# A nanobody against a lipoprotein, swap by swap

How do you grip a surface that offers so little charge? Our target is a lipoprotein, and its largely helical binding site mixes phenylalanines, methionines and glycines with a few polar groups. A nanobody must cover the oily parts without stranding the polar ones. Every structure here is computed, so read each effect on binding as a prediction.

Here is the target: MINKTLLAALSVCVISLSGCSSQFEKGMKQGCMNNGGSRSFCSCFYDKMEAHYGEEKLTAIGMMQVKMPEDFEEVSFQSGQQCVHKL

And here is the starting nanobody: QVQLVESGGGLVQAGGSLRLSCAASGNISRKYLMGWYRQTPGSQRELVATITIDTDSDAGNTNYVDSVKGRFTISGDNAKNTVYLQMSSLKPEDTAVYYCNLGELQSGNGLFAFYWGQGTQVTVSS

Structure prediction before any mutation:
Amino acid sequence: MINKTLLAALSVCVISLSGCSSQFEKGMKQGCMNNGGSRSFCSCFYDKMEAHYGEEKLTAIGMMQVKMPEDFEEVSFQSGQQCVHKL
Amino acid sequence: QVQLVESGGGLVQAGGSLRLSCAASGNISRKYLMGWYRQTPGSQRELVATITIDTDSDAGNTNYVDSVKGRFTISGDNAKNTVYLQMSSLKPEDTAVYYCNLGELQSGNGLFAFYWGQGTQVTVSS
Repeated sequence: MINKTLLAALSVCVISLSGCSSQFEKGMKQGCMNNGGSRSFCSCFYDKMEAHYGEEKLTAIGMMQVKMPEDFEEVSFQSGQQCVHKL
Repeated sequence: QVQLVESGGGLVQAGGSLRLSCAASGNISRKYLMGWYRQTPGSQRELVATITIDTDSDAGNTNYVDSVKGRFTISGDNAKNTVYLQMSSLKPEDTAVYYCNLGELQSGNGLFAFYWGQGTQVTVSS
């Protein structure tokens, strides 16, 4: 059974794209830090990914609203490589 | 998970050489980043060198901080899942604890996971 709070949060994201992007950015950075990244690395990584795809498309990919691009894994790896000095 | 074991640190006189090793074990992706970082007491950890490892490819991209270019060489041995840092022309300012790091993308989500070694002391006396 889906939690009403979780369902309401997903509905808000669909209605307001700018709100979805802000929540997605925070969630992505938190997930990155949970996996052992520093705050500086995770901020750098998000910024590189946003620069490549744009805020709207990156959020749509992360929210599974569009198909994952064929280059997503390679872009992610290269973005991380550019940020390793921040670890 | 992934475990890293560093070795090769020690005491050496200025101008000398050391080779650090970082052996990775566990479930490692085909493609990953490895790097050496160093830290002195009271300072932030700094990058020394990185290498991209792709077990399906012959060559990995390397990068170095300016202060070690021409003196340090990072290399990999894919058969052993081991990365080396050959340090030559050592200077007292190279004295630090050296840490190995491995970073890999997790399947299906585009997020990195990072693993650190325990650190190995390098001391360069004048």

Numbering runs sequentially along each chain, with no antibody scheme. At the outset, the binder's CDR1 and CDR2 loops meet the target's Phe77 and Gln81, its framework holds the target's tail, and CDR3 spreads across the rest. In each round, a script alters the best design so far.

## Round 1: F112P

The F112P variant's predicted affinity stays about level with the starting design. In CDR3, Phe112 lies against the target's Phe41, Phe45, Phe77 and Gly80. Proline keeps Phe41, Phe45 and the backbone hydrogen bond to target Asn35, adding Cys32. A compact nonpolar ring apparently suffices, but the swap is not kept.

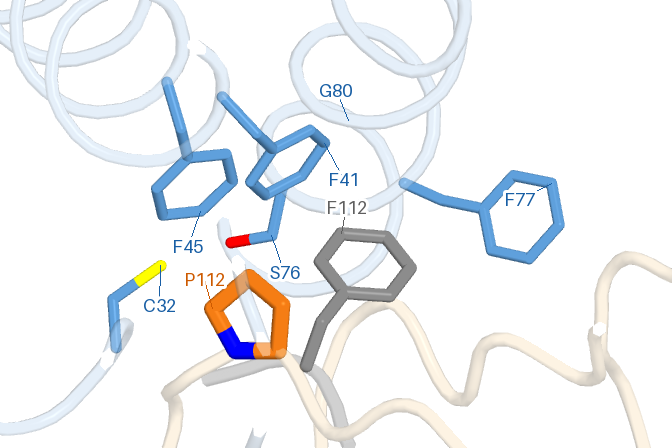
F112P beside target Phe41, Phe45 and Phe77, with the old side chain gray, the new one orange and target residues blue. Each close-up shows one of several predicted models, with close polar atoms joined by dashes; only those that persist from model to model count as bonds in the text.

## Round 2: F114I

F114I leaves predicted binding essentially unchanged. Like phenylalanine, isoleucine at this CDR3 position covers the target's Gly36, Gly37, Phe41 and Leu87 and bonds backbone to backbone with Asn35. Aromaticity seems optional here. We stay with Phe114.

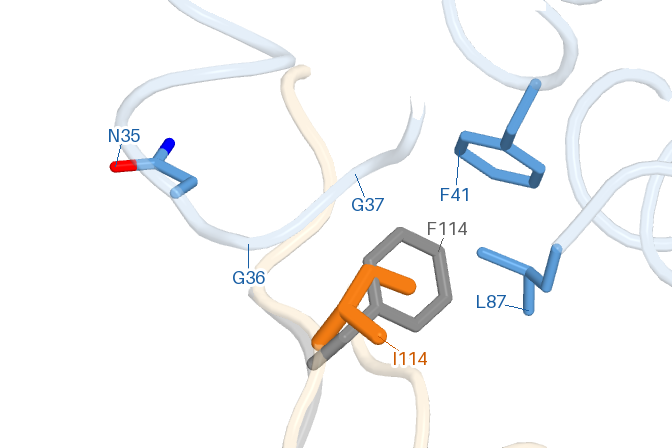
F114I near target Asn35, Phe41 and Leu87.

## Round 3: Y32L and L33P

The computed verdict on Y32L with L33P is much weaker binding. In CDR1, Tyr32 only grazes target Phe77, while Leu33 rests on Phe77 and Gln81. The variant has no reliable pose. Proline may distort the backbone, but we cannot separate the swaps, and both are dropped.

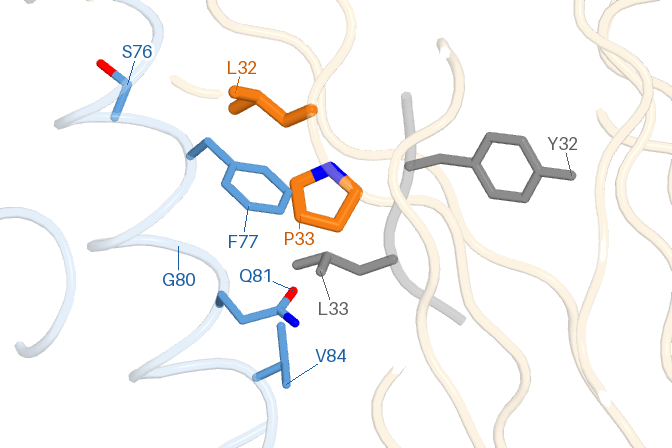
L33P and Y32L near target Phe77 and Gln81.

## Round 4: K31L, A113L and F114Y

With K31L, A113L and F114Y, the binder is predicted to hold far less avidly. Leucine cannot make the salt bridge from CDR1's Lys31 to target Glu74, and the CDR3 swaps add bulk near target Asn35. Either could matter, but the new placement is too uncertain to say. None is kept.

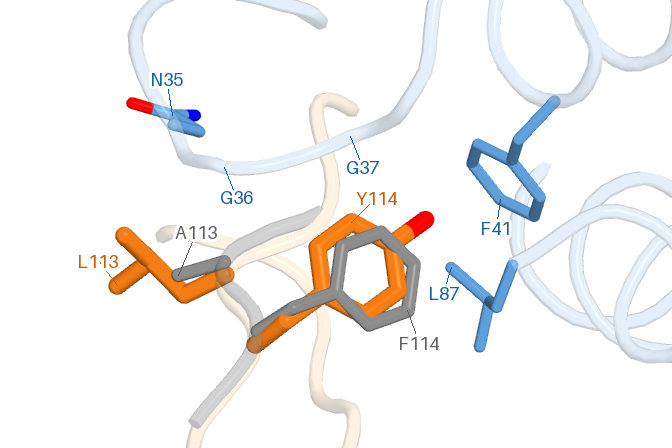
F114Y and A113L near target Asn35, Phe41 and Leu87.

## Round 5: Y32E, L105V and G110F

With Y32E, L105V and G110F, modelled affinity sinks below the best design so far. In CDR3, the shorter Val105 keeps target Ser76 and Phe77 but loses Glu73, while Phe110 reaches Gly62 and Phe72, filling space glycine left open. Position 32 still just brushes Phe77. No single culprit emerges, and we discard the set.

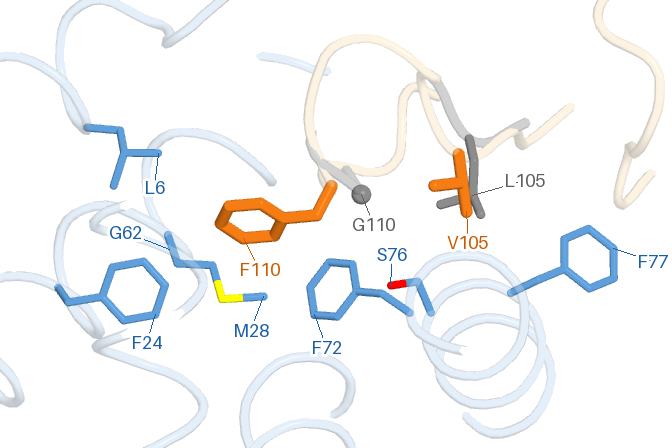
G110F and L105V near target Gly62, Phe72, Ser76 and Phe77.

## Round 6: L105W, G110A and F112S

Together, L105W, G110A and F112S sharply weaken predicted binding. This CDR3 variant cannot be placed with confidence. Tryptophan might crowd the target helix where Leu105 sat, and serine offers the target's phenylalanines little nonpolar surface. All are dropped.

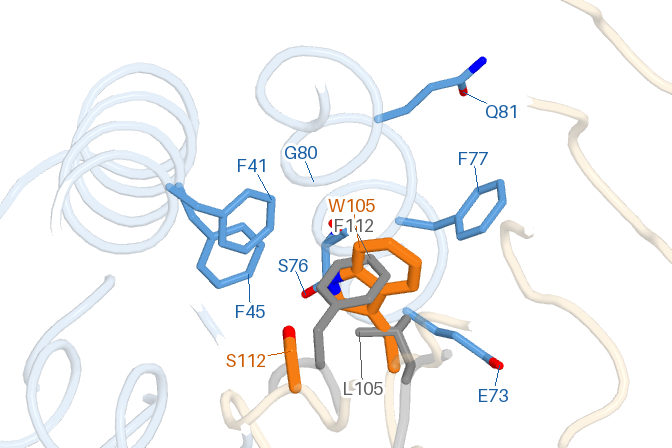
L105W and F112S near target Phe41, Phe45 and Phe77.

## Round 7: L33F, L111G and F112V

For L33F, L111G and F112V, the computed verdict is far poorer binding. Position 33 grows, position 112 shrinks, and CDR3 loses the leucine that covered target Met28 and Gly31. Without a trustworthy pose, contacts cannot explain the result. The starting design stands.

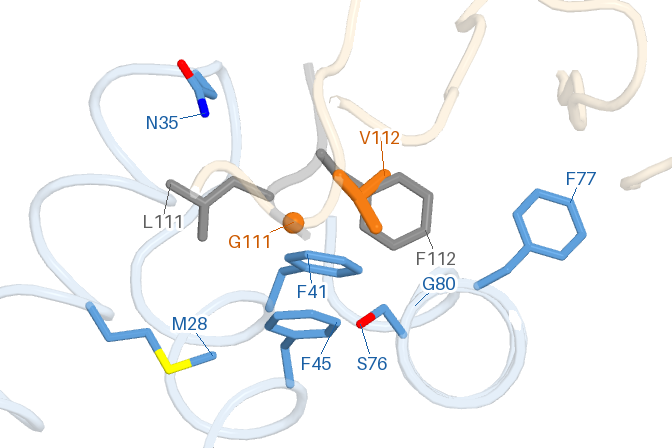
F112V and L111G near target Met28, Phe41 and Phe45.

## Round 8: R30N, E104M and G110Y

With R30N, E104M and G110Y, the binder is expected to bind more avidly. Position 30 in CDR1 and position 104 in CDR3 make no lasting contact before or after. Tyr110, however, lays its ring against the target's Met68, Phe72 and Glu73, where glycine hardly reached. That packing may help, though it is not isolated, and round 5 also put a ring here. All three swaps carry forward.

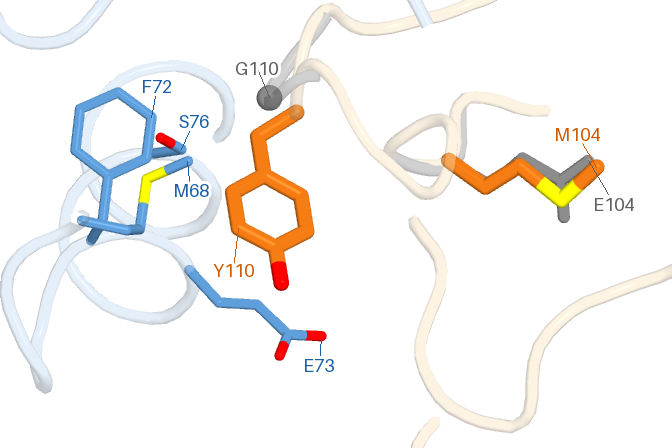
G110Y and E104M, with target Met68, Phe72 and Glu73.

## Round 9: T52G and L111Y

The predicted affinity of the T52G, L111Y variant falls below the best design so far. CDR2's Thr52 lies on target Phe77 and hydrogen-bonds to Gln81, whereas glycine only skims them. Tyr111 trades target Met28 for Gly31, Cys32 and Asn35, and binder Leu105 leaves Phe77. New CDR1 contacts with target Glu73 and Glu74 apparently do not compensate, so neither swap stays.

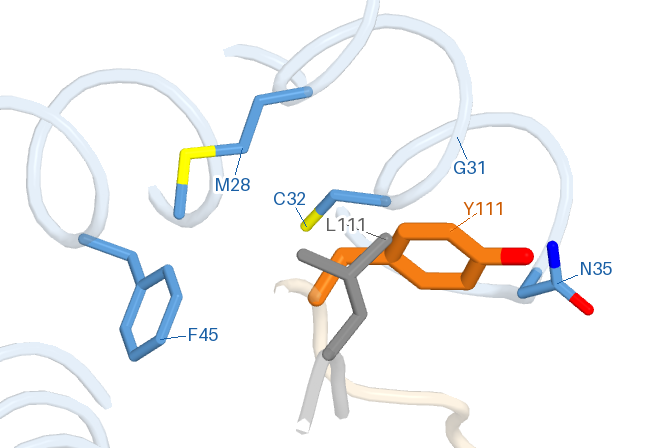
L111Y near target Met28, Gly31, Cys32 and Asn35.

## Round 10: F112Q

F112Q greatly weakens modelled binding. Glutamine keeps the backbone bond to target Asn35 and adds a hydrogen bond to Ser76's backbone, but gives up the packing against Phe41, Phe45, Phe77 and Gly80. This lone swap suggests that a polar amide is a poor tenant among aromatic rings. We keep Phe112.

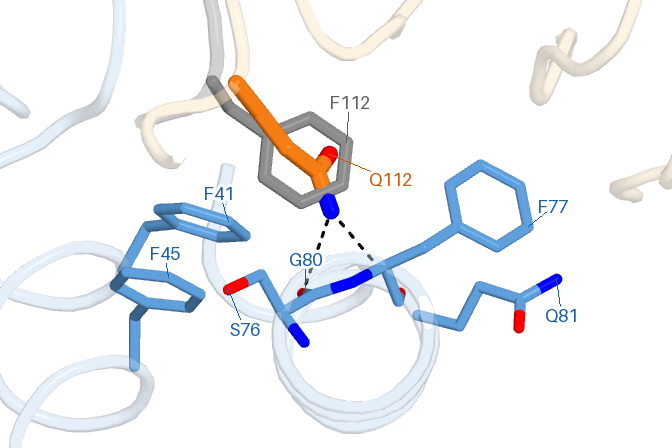
F112Q among target Phe41, Phe45, Ser76 and Phe77.

## Round 11: N109E

The predicted verdict on N109E is weaker binding. CDR3's Asn109 just brushes target Phe72, and glutamate finds no steady partner. Contacts explain little here, although repulsion from target Glu73 is conceivable. The swap is dropped.

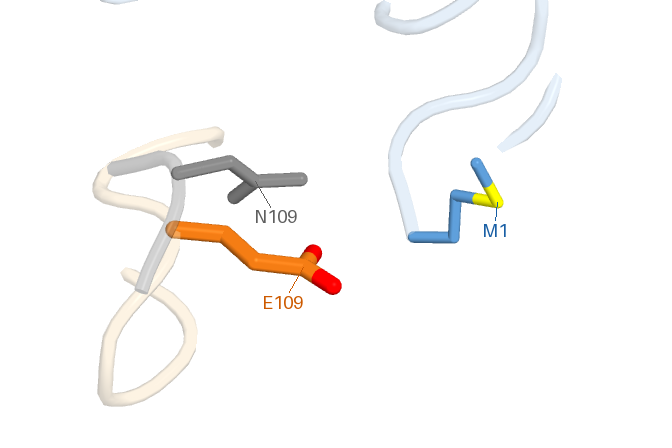
N109E, with target Met1.

## Round 12: L33Y, F112S and F114V

With L33Y, F112S and F114V, the binder is modelled to bind less avidly. Tyr33 extends its coverage to target Gly80 and Val84, but Ser112 loses Phe77 and Gly80, and Val114 loses Gly37. Thinner CDR3 packing may outweigh the gain in CDR1. None carries forward.

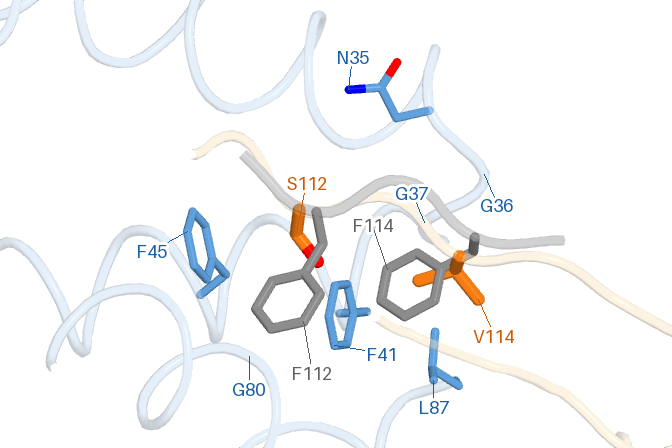
F114V and F112S near target Gly37, Phe41, Phe45 and Gly80.

## Round 13: G103M and Y110H

With G103M and Y110H, computed affinity rises above the best design so far. CDR3's Gly103 had no steady contact, but methionine reaches the target's Phe41, Gly80 and Val84. His110 retains Met68 and Phe72 while letting go of Glu73, and binder Phe114 loses its backbone bond to Asn35. A flexible, oily chain filling empty space is a plausible explanation, though the swaps share the credit. We keep both.

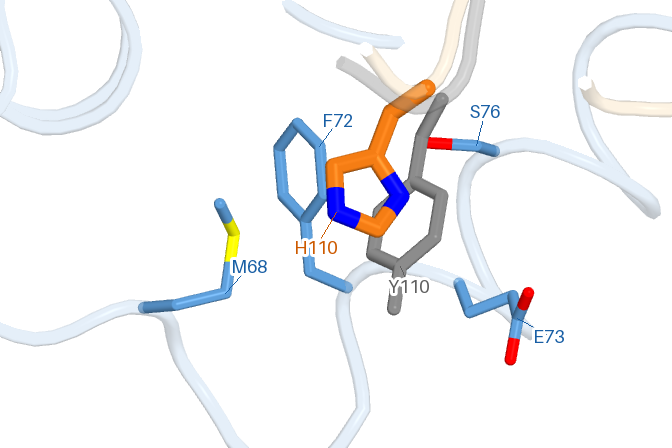
Y110H beside target Met68, Phe72 and Glu73.

## Round 14: F112P

F112P now strengthens predicted binding, and we carry it forward. Proline keeps target Phe41, Phe45 and the Asn35 bond, releasing Ser76, Phe77 and Gly80. Meanwhile, binder Leu33 and Met103 take up Phe77, with Met103 leaving Val84. Why does this differ from round 1? Perhaps methionine, absent then, can use the room that proline frees.

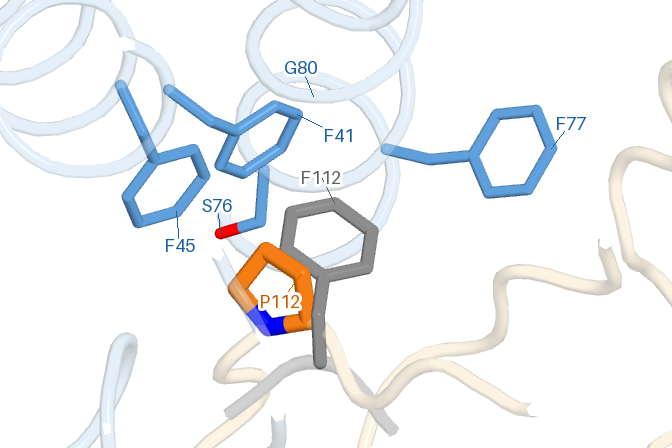
F112P among target Phe41, Phe45, Phe77 and Gly80.

## Round 15: L33P, T50S and F114H

For L33P, T50S and F114H, the computed verdict is much weaker binding. Pro33 keeps only target Phe77, which Ser50 in CDR2 now touches and Thr52 leaves. His114 keeps only Phe41, losing the Asn35 backbone bond and the glycine and Leu87 contacts. The grip seems to loosen at both loops, and we discard the set.

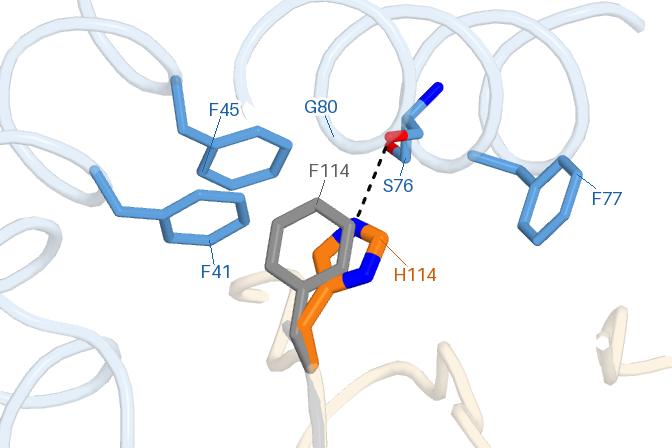
F114H with target Phe41, Phe45 and Phe77, the old binder laid onto the new pose.

## Round 16: K31D, Y32L and P112L

With K31D, Y32L and P112L, the binder is expected to hold less avidly. Asp31 only grazes target Phe77, where lysine packed, and position 32 remains marginal. Leu112 reaches Phe77, but binder Thr52 loses both that ring and its Gln81 bond. Aspartate may also sit badly near target Glu74. None is kept.

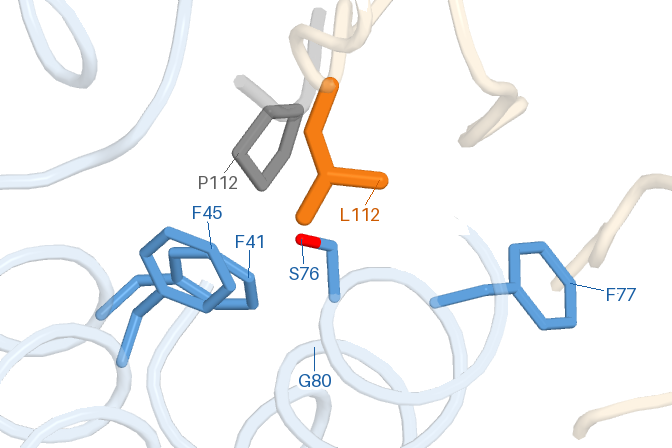
P112L among target Phe41, Phe45 and Phe77.

## Round 17: L111E and A113T

With L111E and A113T, predicted affinity stays about level with the best design so far. Glu111 abandons target Met28 and Gly31, while Thr113 adds a hydrogen bond to Asn35's backbone. These may cancel, or both may matter little. Neither carries forward.

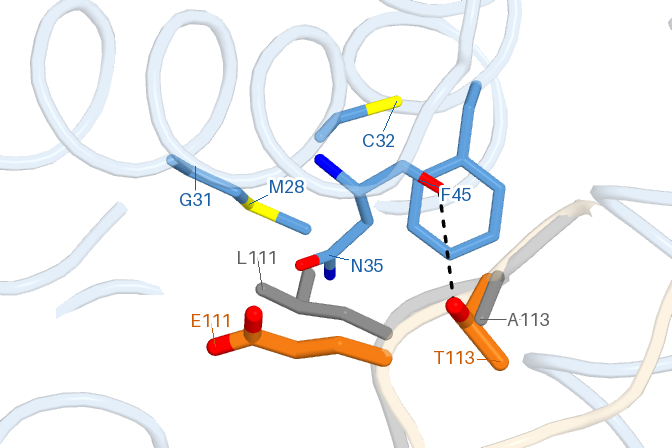
L111E and A113T near target Met28, Gly31 and Asn35.

## What this target wants

The best design overall comes from round 14. It carries R30N, G103M, E104M, G110H and F112P, and is predicted to bind far better than the start.

Its sequence is: QVQLVESGGGLVQAGGSLRLSCAASGNISNKYLMGWYRQTPGSQRELVATITIDTDSDAGNTNYVDSVKGRFTISGDNAKNTVYLQMSSLKPEDTAVYYCNLMMLQSGNHLPAFYWGQGTQVTVSS

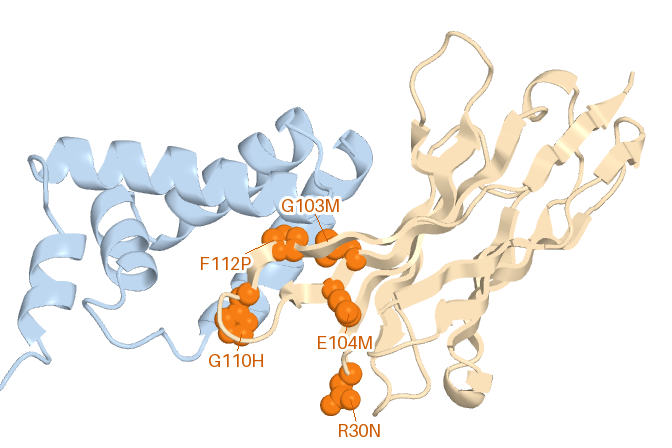
The final complex, with the target pale blue, the binder pale orange and side chains that differ from the start as orange spheres.

The predictions favor nonpolar cover for the target's phenylalanines. Binder Leu33, Met103 and Leu105 surround Phe77. Proline at 112 meets Phe41 and Phe45, and comes out ahead of phenylalanine in the design containing Met103. At 114, phenylalanine or isoleucine serves. Histidine or tyrosine at 110 covers target Met68 and Phe72, though neither is tested alone.

They also favor keeping the polar anchors: binder Thr52 to target Gln81, Gln106 and the backbone at 112 and 114 to target Asn35, and framework Tyr37 to the backbone of target Val84.

The clearest things to avoid are glutamine at 112 and glutamate at 109. Proline at 33, glycine at 52 and serine at 112 are suspect, but appear only alongside other swaps. Finally, judge each swap with its neighbors, because the same side chain can fare differently once they change.